Client: My target is a DUF4097 domain-containing protein from Oceanobacillus iheyensis: MTFDDVVGNITGKTKAGQITFANDHIDQSIQLETGHGKIVLETEQNPANAEFDVQTGSGKIDILGQYTGNTVIGNGENLIKLKTGAGSITIY

My starting antibody Fv is: VH: EVKLVESGGGLVKLGGSLKLSCAASGFTFSDHRMSWVRQTPEKRLELVAAIVHDEGYSYYPDTVKGLFTISRDNAKNTLYLQMSRLKSEDTALYYCTRYAGGEKNVPGLLYWGQGTSVTVSS VL: DIVLTQSTSSLSASLGDRVTITCRASQDIYNYLSWYQQRPDGTVKLLIYYASNLLSGVPSRFSGSGSGTDYSLTITNLEQEDIATYFCQQNYSPKKITFGGGTKLEIK

Modelled complex:
Amino acid sequence: MTFDDVVGNITGKTKAGQITFANDHIDQSIQLETGHGKIVLETEQNPANAEFDVQTGSGKIDILGQYTGNTVIGNGENLIKLKTGAGSITIY
Amino acid sequence: EVKLVESGGGLVKLGGSLKLSCAASGFTFSDHRMSWVRQTPEKRLELVAAIVHDEGYSYYPDTVKGLFTISRDNAKNTLYLQMSRLKSEDTALYYCTRYAGGEKNVPGLLYWGQGTSVTVSS
Amino acid sequence: DIVLTQSTSSLSASLGDRVTITCRASQDIYNYLSWYQQRPDGTVKLLIYYASNLLSGVPSRFSGSGSGTDYSLTITNLEQEDIATYFCQQNYSPKKITFGGGTKLEIK
């Protein structure tokens, strides 16, 4: 499942497989879930205002090399919720 | 104690190739994003490559994209930089760095090695 | 690319002084600004992240401030060990991080 240069709030859910999101910046709400597989967000810019809510059952979390868990940046306006049962979550 | 030790620098001719290594210890290497940062003779600091814990994702500034390749061997706790078609502007001190994530959960390059010197001559 | 300008390349001060080092970004970087100390022996340490947060273990005489495009590092009660070059660095653009040109601090 791939989201590329999509505007507005994003929701995506799959049982298995990789979810990929790519955009120049993250200034929107994002909710992505897979049962088994990786979630990869590619961005050119860090969010100015975001709340990260990220969970994996058995993988690694790498949010821009800066965070590995839930955090609030700025006013937290945009919820970035990422969940996988098994697999890594990477924002790079 | 986190330790990053670079090696493989030296004198190389224009158009030549060189592979740098960084031996890492004191942390779980496979958990961390790593990068190479260089300092030019003018003392400017520049990112030249970064690689996430998963070998599938790396990135480069436009100045070295297609010329440098970052890689890692998680079994050997070693970071690499393959440099090709070297130019005089690639002369620099090359630092191995580790991002802060995991231990501090902060933006920044938390650990830096001592650097290895690369001189590109005609 | 986001350009960081440290307008002062070299600065001399006395022990015990207060100094301020500035960094201006070519666009808003939303507090994604870090400060590094490079000692004369080449050792590099992160001091401050997200504009104003002091890294654990860094002396409290170091502080960071600013927002938008204008940021500064302040060092109070200068000590001999503070002889170093100080660099700002933005990571608002995480795949294209950039550094300021550095400010060399000397103690007279």
């Amino acid at each position: 499942m791939t989201f590329d240069d999509v505007v507005g709030n994003i929701t995506g859910k799959t049982k298995a497989g990789q979810i990929t999101f790519a955009n120049d910046h993250i200034d929107q709400s994002i909710q992505l879930e897979t049962g088994h597989g990786k979630i990869v967000l590619e961005t050119e810019q860090n969010p100015a205002n975001a709340e990260f809510d990220v969970q994996t059952g058995s993988g690694k979390i790498d949010i821009l090399g800066q965070y590995t868990g839930n955090t609030v940046i700025g006013n937290g306006e945009n919820l970035i919720k990422l969940k996988t049962g098994a697999g890594s979550i990477t924002i790079y | 104690e986190v330790k990053l030790v670079e090696s493989g620098g030296g004198l190389v001719k224009l158009g030549g190739s060189l592979k740098l290594s960084c031996a890492a210890s004191g942390f779980t290497f496979s958990d961390h994003r790593m990068s190479w940062v260089r300092q030019t003779p003018e003392k400017r600091l520049e990112l030249v490559a970064a690689i996430v814990h998963d070998e599938g994702y790396s990135y480069y500034p436009d100045t070295v994209k297609g010329l440098f390749t970052i890689s890692r061997d998680n079994a050997k706790n070693t970071l690499y930089l393959q440099m090709s078609r070297l130019k005089s502007e690639d002369t620099a001190l090359y630092y191995c760095t580790r991002y802060a994530g995991g231990e501090k959960n902060v933006p920044g390059l938390l650990y830096w090695g001592q650097g290895t010197s690369v001189t590109v001559s005609s | 690319d986001i350009v960081l300008t440290q307008s002062t390349s070299s600065l001399s001060a006395s022990l015990g002084d207060r100094v301020t080092i500035t960094c201006r970004a070519s666009q808003d970087i939303y507090n994604y600004l870090s400060w590094y100390q490079q000692r004369p022996d080449g050792t590099v340490k992160l001091l401050i992240y997200y504009a104003s947060n002091l890294l654990s273990g860094v002396p409290s005489r170091f502080s960071g401030s600013g927002s938008g495009t204008d940021y500064s590092l302040t060092i109070t009660n200068l000590e001999q060990e503070d002889i170093a070059t100080y660099f700002c660095q933005q990571n608002y653009s995480p795949k294209k991080i950039t550094f300021g040109g550095g400010t060399k601090l000397e103690i007279k």

Where is the site?

Consultant: It centres on target stretches Glu42 to Ala48 and Lys60 to Thr68, with Lys38 and Tyr92 also involved. Numbering is sequential along each chain. The structures are computed rather than measured, so every binding effect is a prediction.

Client: Heavy-chain Pro107 rests against target Gln66 and Tyr67, and light-chain Ser93 hydrogen-bonds to the target Glu44 backbone. Does a variant with Pro107 to Arg and Ser93 to Asp hold on more tightly?

Consultant: Seemingly not; its predicted grip loosens greatly, and the starting design remains the incumbent. No reliable pose emerges, so contacts cannot explain it. Losing proline's rigidity or putting an acid near target Glu44 might each hurt.

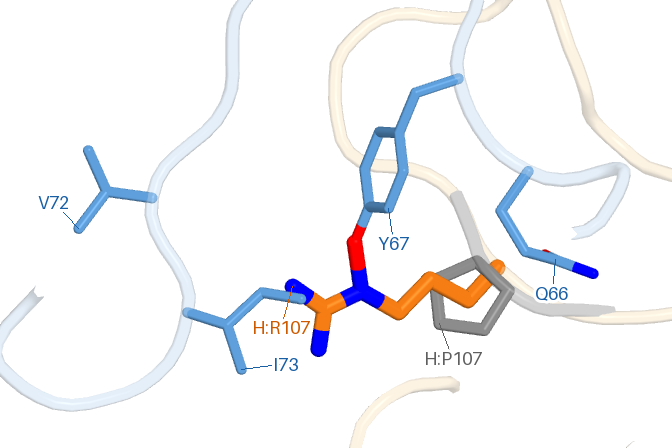
Heavy-chain Pro107 to Arg near target Gln66 and Tyr67, with the old side chain gray, the new one orange and target residues blue. Each close-up shows one of several predicted models, with close polar atoms joined by dashes; the text goes by what most predictions agree on, which may be fewer bonds.

Client: Light-chain Tyr92 lies against target Gln45 and Asn46. With Tyr92 to Phe and neighbouring Ser93 to Leu, does the variant bind more tightly than the incumbent?

Consultant: Yes, more tightly in the prediction, and both swaps carry forward. Phe92 keeps that packing and a backbone hydrogen bond with target Asn46, suggesting the hydroxyl is dispensable. Leu93 trades the bond to target Glu44 for packing against Gln45. Burying more surface may help, though neither swap is isolated.

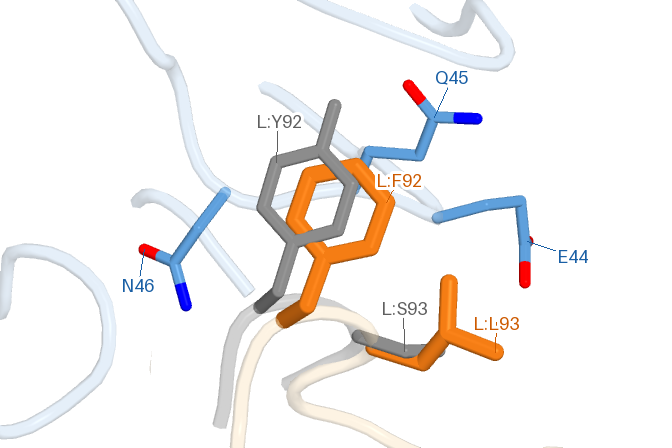
Light-chain Tyr92 to Phe and Ser93 to Leu beside target Glu44, Gln45 and Asn46.

Client: Heavy-chain Ala100 only grazes target Gly65. How would Ala100 to Ser change engagement?

Consultant: It leaves predicted engagement about unchanged, so the incumbent stays. Serine hydrogen-bonds to the backbone of target Gly65 and Gln66, perhaps only repaying the cost of shedding water.

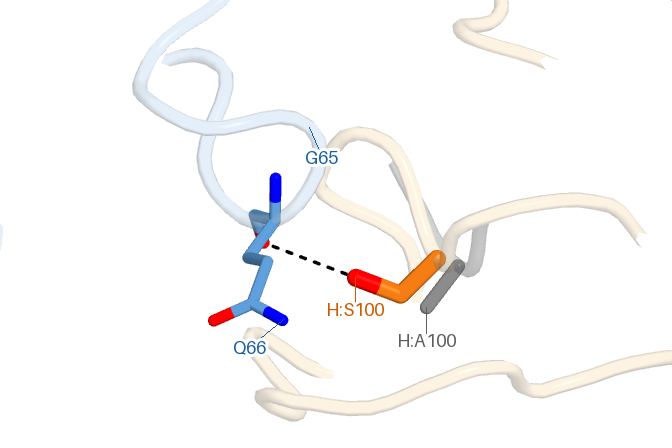
Heavy-chain Ala100 to Ser beside target Gly65 and Gln66.

Client: Heavy-chain Asp54 forms a salt bridge with target Lys38, light-chain Tyr50 brushes target Ile73, and light-chain Phe92 covers target Gln45 and Asn46. If the incumbent acquires Asp54 to Val, Tyr50 to Asp and Phe92 to Gln, which way would binding move?

Consultant: Downward, the prediction says, so none is kept. Val54 cannot form the salt bridge, Asp50 makes no lasting contact, and Gln92 retains only the backbone bond. Lost charge pairing and lost packing could both contribute.

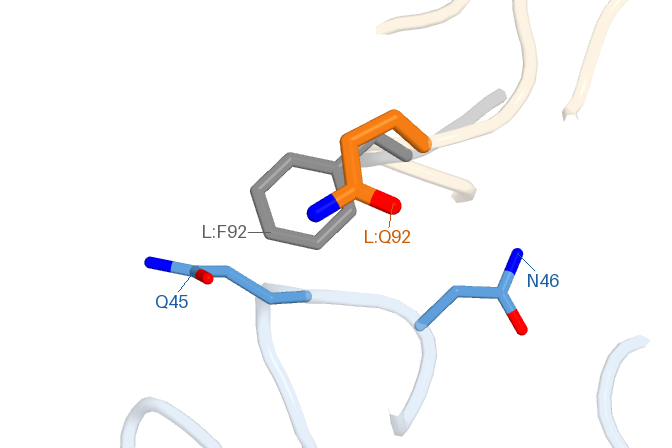
Light-chain Phe92 to Gln beside target Gln45 and Asn46.

Client: I only have budget for variants that improve binding. Does light-chain Phe92 to Thr alone, at that same Gln45 and Asn46 patch of the target, qualify?

Consultant: It doesn't; predicted binding goes down. Threonine keeps the backbone bond and touches target Gln45 but stops packing against Asn46, while light-chain Tyr32 loses its packing against target Pro47. A ring at 92 may help organise this corner.

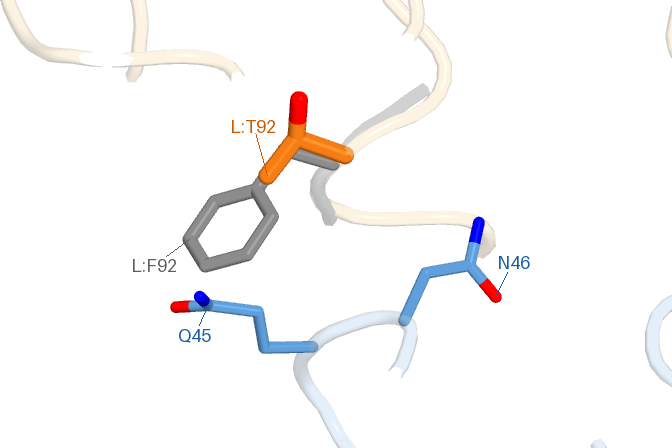
Light-chain Phe92 to Thr beside target Gln45 and Asn46.

Client: Heavy-chain Arg33 pairs with target Asp62, bonds to the Ile91 backbone and leans on Leu64, Gly65 and Tyr92 of the target. Can Arg33 to Trp be regarded as beneficial?

Consultant: Yes, it is predicted to be beneficial, and it joins the incumbent. Tryptophan hydrogen-bonds to target Asp62 and still covers Leu64, Gly65 and Tyr92. Its broad ring probably suits this largely nonpolar patch, while its ring NH satisfies the acid. Heavy-chain His53 also gains a bond to target Asp62, although heavy-chain Asp54 loses its salt bridge.

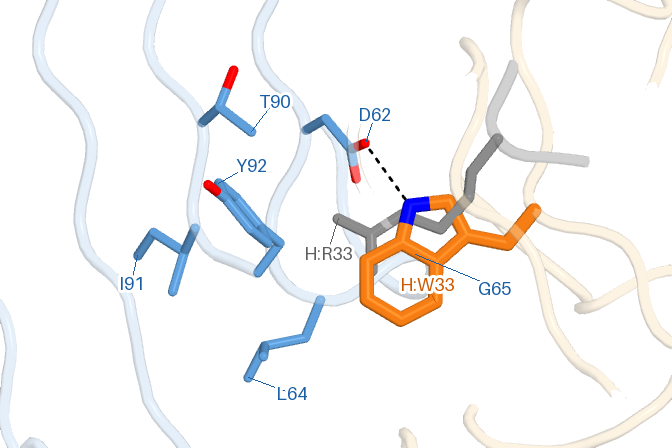
Heavy-chain Arg33 to Trp among target Asp62, Leu64, Gly65 and Tyr92.

Client: Heavy-chain Ala100 still skims target Gly65, and heavy-chain Lys104 has no stable partner. Does a variant with Ala100 to Ser and Lys104 to Gln hold on more tightly?

Consultant: Seemingly not; its modelled grip stays similar, and neither swap is kept. Ser100 bonds to the target Gln66 backbone, while Gln104 remains uninvolved. An added hydrogen bond need not bring a net gain.

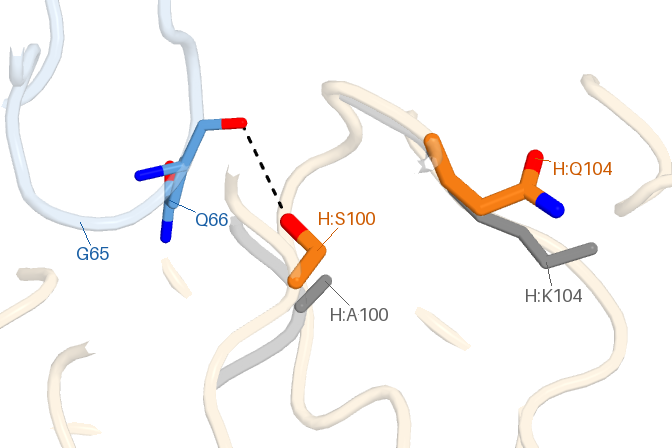
Heavy-chain Ala100 to Ser and Lys104 to Gln, with target Gly65 and Gln66.

Client: Light-chain Asn91 bonds through its backbone to target Asn46, and light-chain Lys96 just reaches target Glu44. With Asn91 to Thr and Lys96 to Gln, is binding tighter than the incumbent's?

Consultant: No, it is predicted to be about as tight, so the incumbent stands. Both contacts persist much as before, plausibly because one uses the backbone and the other is marginal.

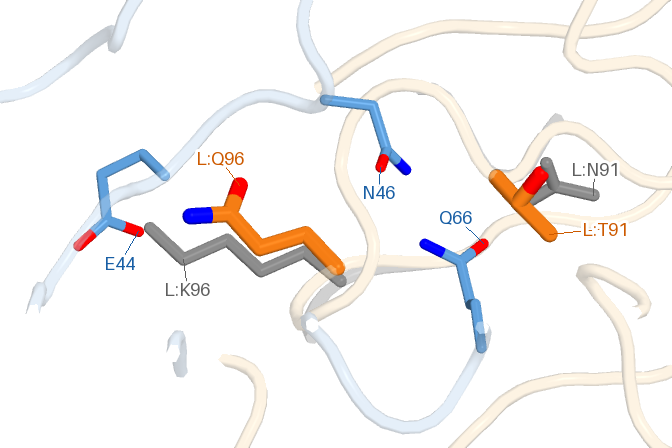
Light-chain Asn91 to Thr and Lys96 to Gln near target Glu44, Asn46 and Gln66.

Client: Light-chain Tyr32 sits against target Asn46 and hydrogen-bonds to the Pro47 backbone. How would Tyr32 to Ile change engagement?

Consultant: It weakens predicted engagement greatly. Isoleucine touches target Asn46 and Ala48 but cannot supply that hydrogen bond, and light-chain Phe92 stops packing against Asn46. Tyrosine's flat ring and hydroxyl apparently fit this target loop in a way a branched hydrocarbon cannot.

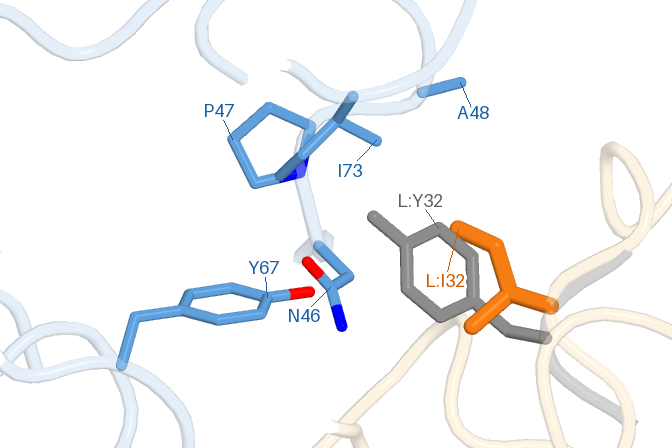
Light-chain Tyr32 to Ile beside target Asn46, Pro47 and Ala48.

Client: Heavy-chain Phe29 has no consistent target contact, heavy-chain Ala100 grazes target Gly65, and light-chain Asn91 has its backbone bond to target Asn46. Supposing Phe29 to Ile, Ala100 to Ser and Asn91 to Gln, which way would binding move?

Consultant: Upward, most likely, and on that prediction all three carry forward. Ile29 stays out of contact, Gln91 keeps the bond, and Ser100 and heavy-chain Gly102 both bond to the target Gln66 backbone. Heavy-chain Asn105 loses contacts with target Tyr67 and Thr68, so its loop may be settling differently. No single swap earns the credit, particularly as Ser100 looks neutral in earlier variants.

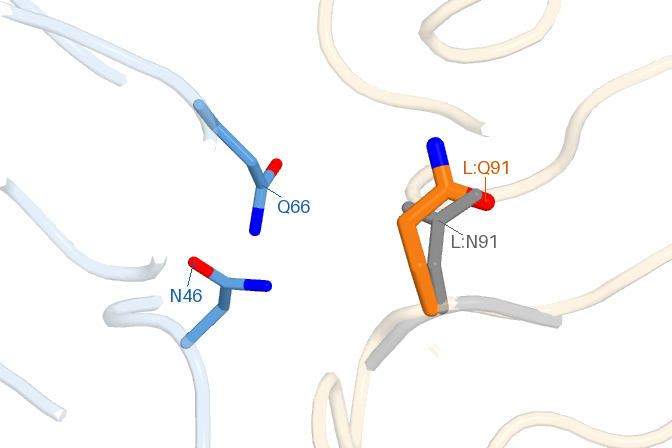
Light-chain Asn91 to Gln near target Asn46 and Gln66.

Client: Heavy-chain Tyr57 packs and bonds with target Tyr92, and heavy-chain Gly101 shares a backbone bond with target Gly65. Light-chain Lys95 salt-bridges target Glu44 and also contacts target Thr43 and Tyr92. Does Tyr57 to His with Gly101 to Ala and Lys95 to Tyr qualify for my budget?

Consultant: It doesn't; predicted binding falls steeply. His57 preserves its contacts and Ala101 adds packing, though heavy-chain Ser100 and Gly102 lose their bonds to target Gln66. Tyr95 gives up target Tyr92 and the salt bridge to Glu44, and light-chain Lys96 loses its own bridge to that acid. Lost charge pairing is my suspect, but it is not isolated.

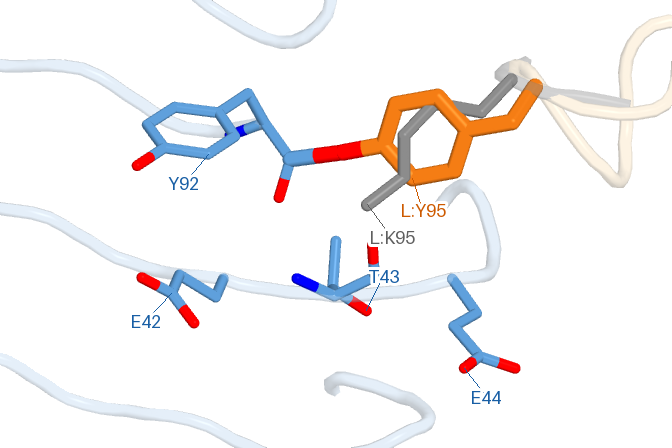
Light-chain Lys95 to Tyr among target Glu42, Thr43, Glu44 and Tyr92.

Client: Heavy-chain Val106 lightly touches target Gln66, and light-chain Phe92 still covers target Gln45 and Asn46. Can Val106 to His with Phe92 to His be considered beneficial?

Consultant: No, the pair is predicted to be inconsequential and is not kept. His106 gains a backbone bond with target Gln66. His92 keeps its backbone bond and its packing against target Gln45, though not Asn46. A flat ring may matter more than that particular contact, or the swaps may offset each other.

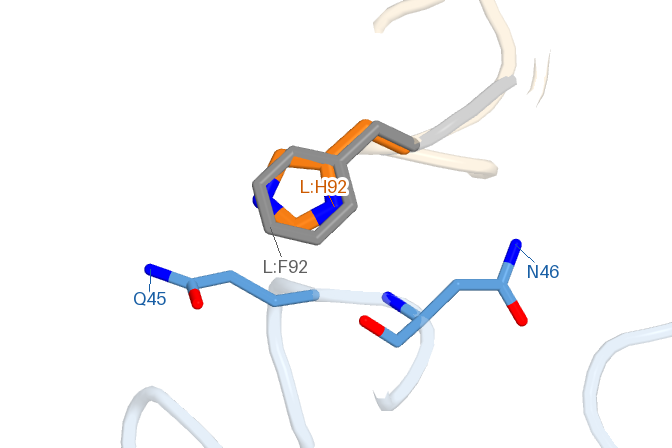
Light-chain Phe92 to His beside target Gln45 and Asn46.

Client: Take heavy-chain Gly101 to Ala alone, where the backbone bonds to target Gly65. Does that variant hold on more tightly?

Consultant: Seemingly not; its computed grip stays similar, so glycine stays. Alanine keeps the bond and nestles against target Gly65 and Gln66, while heavy-chain Ser100 and Gly102 lose their bonds to Gln66, perhaps an even trade. This suggests Ala101 alone does not explain the drop when combined with His57 and Tyr95.

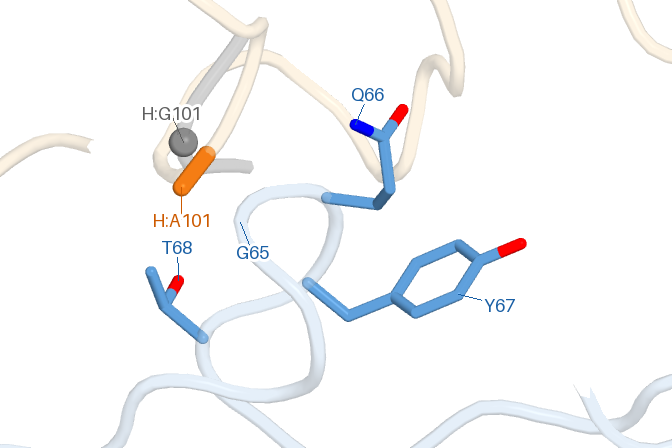
Heavy-chain Gly101 to Ala beside target Gly65 and Gln66.

Client: Heavy-chain Asp31 salt-bridges target Lys60, and light-chain Pro94 nestles against target Gln45, Asn46 and Leu64. How would Asp31 to Trp with Pro94 to Lys change engagement?

Consultant: It weakens modelled engagement sharply. Trp31 scarcely reaches target Lys60. Lys94 bonds to the backbone of target Thr43, Glu44 and Tyr92, yet those gains may not repay a lost salt bridge and the loss of proline's hold on loop shape. Either swap could be responsible.

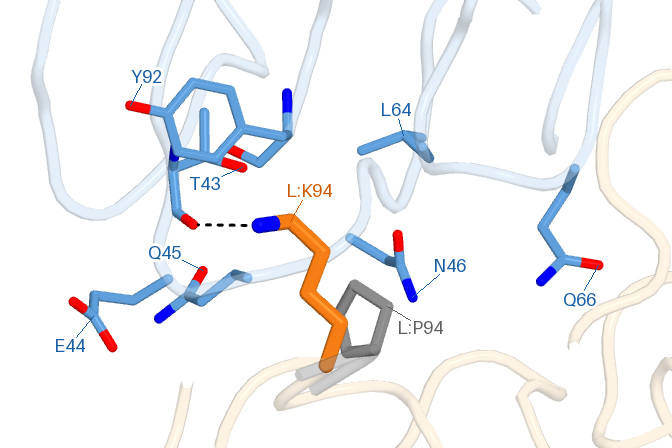
Light-chain Pro94 to Lys among target Thr43, Glu44, Asn46, Leu64 and Tyr92.

Client: Heavy-chain Gly102 shares a backbone bond with target Gln66, which heavy-chain Gly108 brushes, and light-chain Tyr32 holds target Asn46 and Pro47. If the incumbent acquires Gly102 to His, Gly108 to Ser and Tyr32 to Ser, where would binding go?

Consultant: Far downward, by prediction. His102 exchanges the backbone bond for packing against target Thr68, Ser108 finds no steady partner, and Ser32 hardly reaches target Asn46. Losing Tyr32 probably contributes, given the isoleucine variant, though replacing the glycines may also strain their loop.

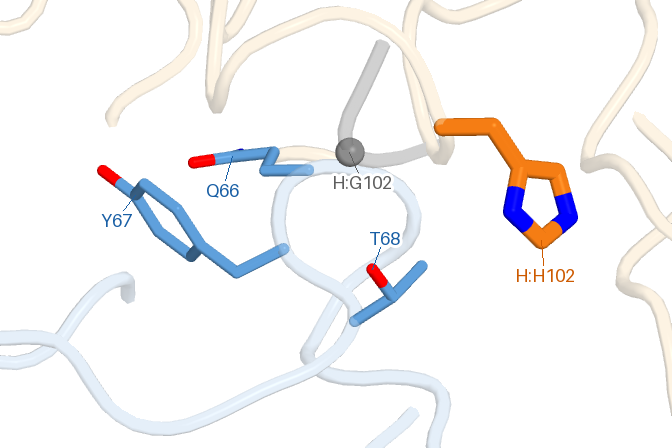
Heavy-chain Gly102 to His near target Gln66, Tyr67 and Thr68.

Client: Which design comes out best overall?

Consultant: The one with heavy-chain Phe29 to Ile, Arg33 to Trp and Ala100 to Ser, plus light-chain Asn91 to Gln, Tyr92 to Phe and Ser93 to Leu. It is predicted to bind far better than the start, with a confidently modelled interface. Its sequence is: VH: EVKLVESGGGLVKLGGSLKLSCAASGFTISDHWMSWVRQTPEKRLELVAAIVHDEGYSYYPDTVKGLFTISRDNAKNTLYLQMSRLKSEDTALYYCTRYSGGEKNVPGLLYWGQGTSVTVSS VL: DIVLTQSTSSLSASLGDRVTITCRASQDIYNYLSWYQQRPDGTVKLLIYYASNLLSGVPSRFSGSGSGTDYSLTITNLEQEDIATYFCQQQFLPKKITFGGGTKLEIK

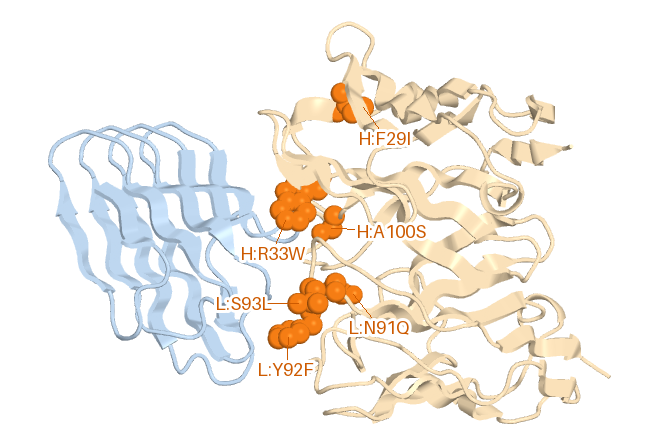
The whole final complex, with the target pale blue, the binder pale orange and side chains that differ from the start as orange spheres.

Client: So what does this target want from a binder?

Consultant: On the light chain, the predictions favor tyrosine at 32 against target Asn46 and Pro47, and a ring at 92, with Leu93 and Pro94 alongside, over target Gln45 and Asn46. They also favor keeping Lys95 opposite target Glu44, though the evidence for 93 to 95 comes from combined swaps.

On the heavy chain, they favor tryptophan at 33, covering target Leu64, Gly65 and Tyr92 while bonding to Asp62. More tentatively, they favor an acid at 31 facing target Lys60 and small residues at 100 to 102 along the backbone of target Gly65 and Gln66.

They argue against removing the rings at light-chain 32 and 92, and for caution in replacing light-chain Pro94 or heavy-chain Pro107. Extra hydrogen bonds alone are a poor guide to predicted improvement.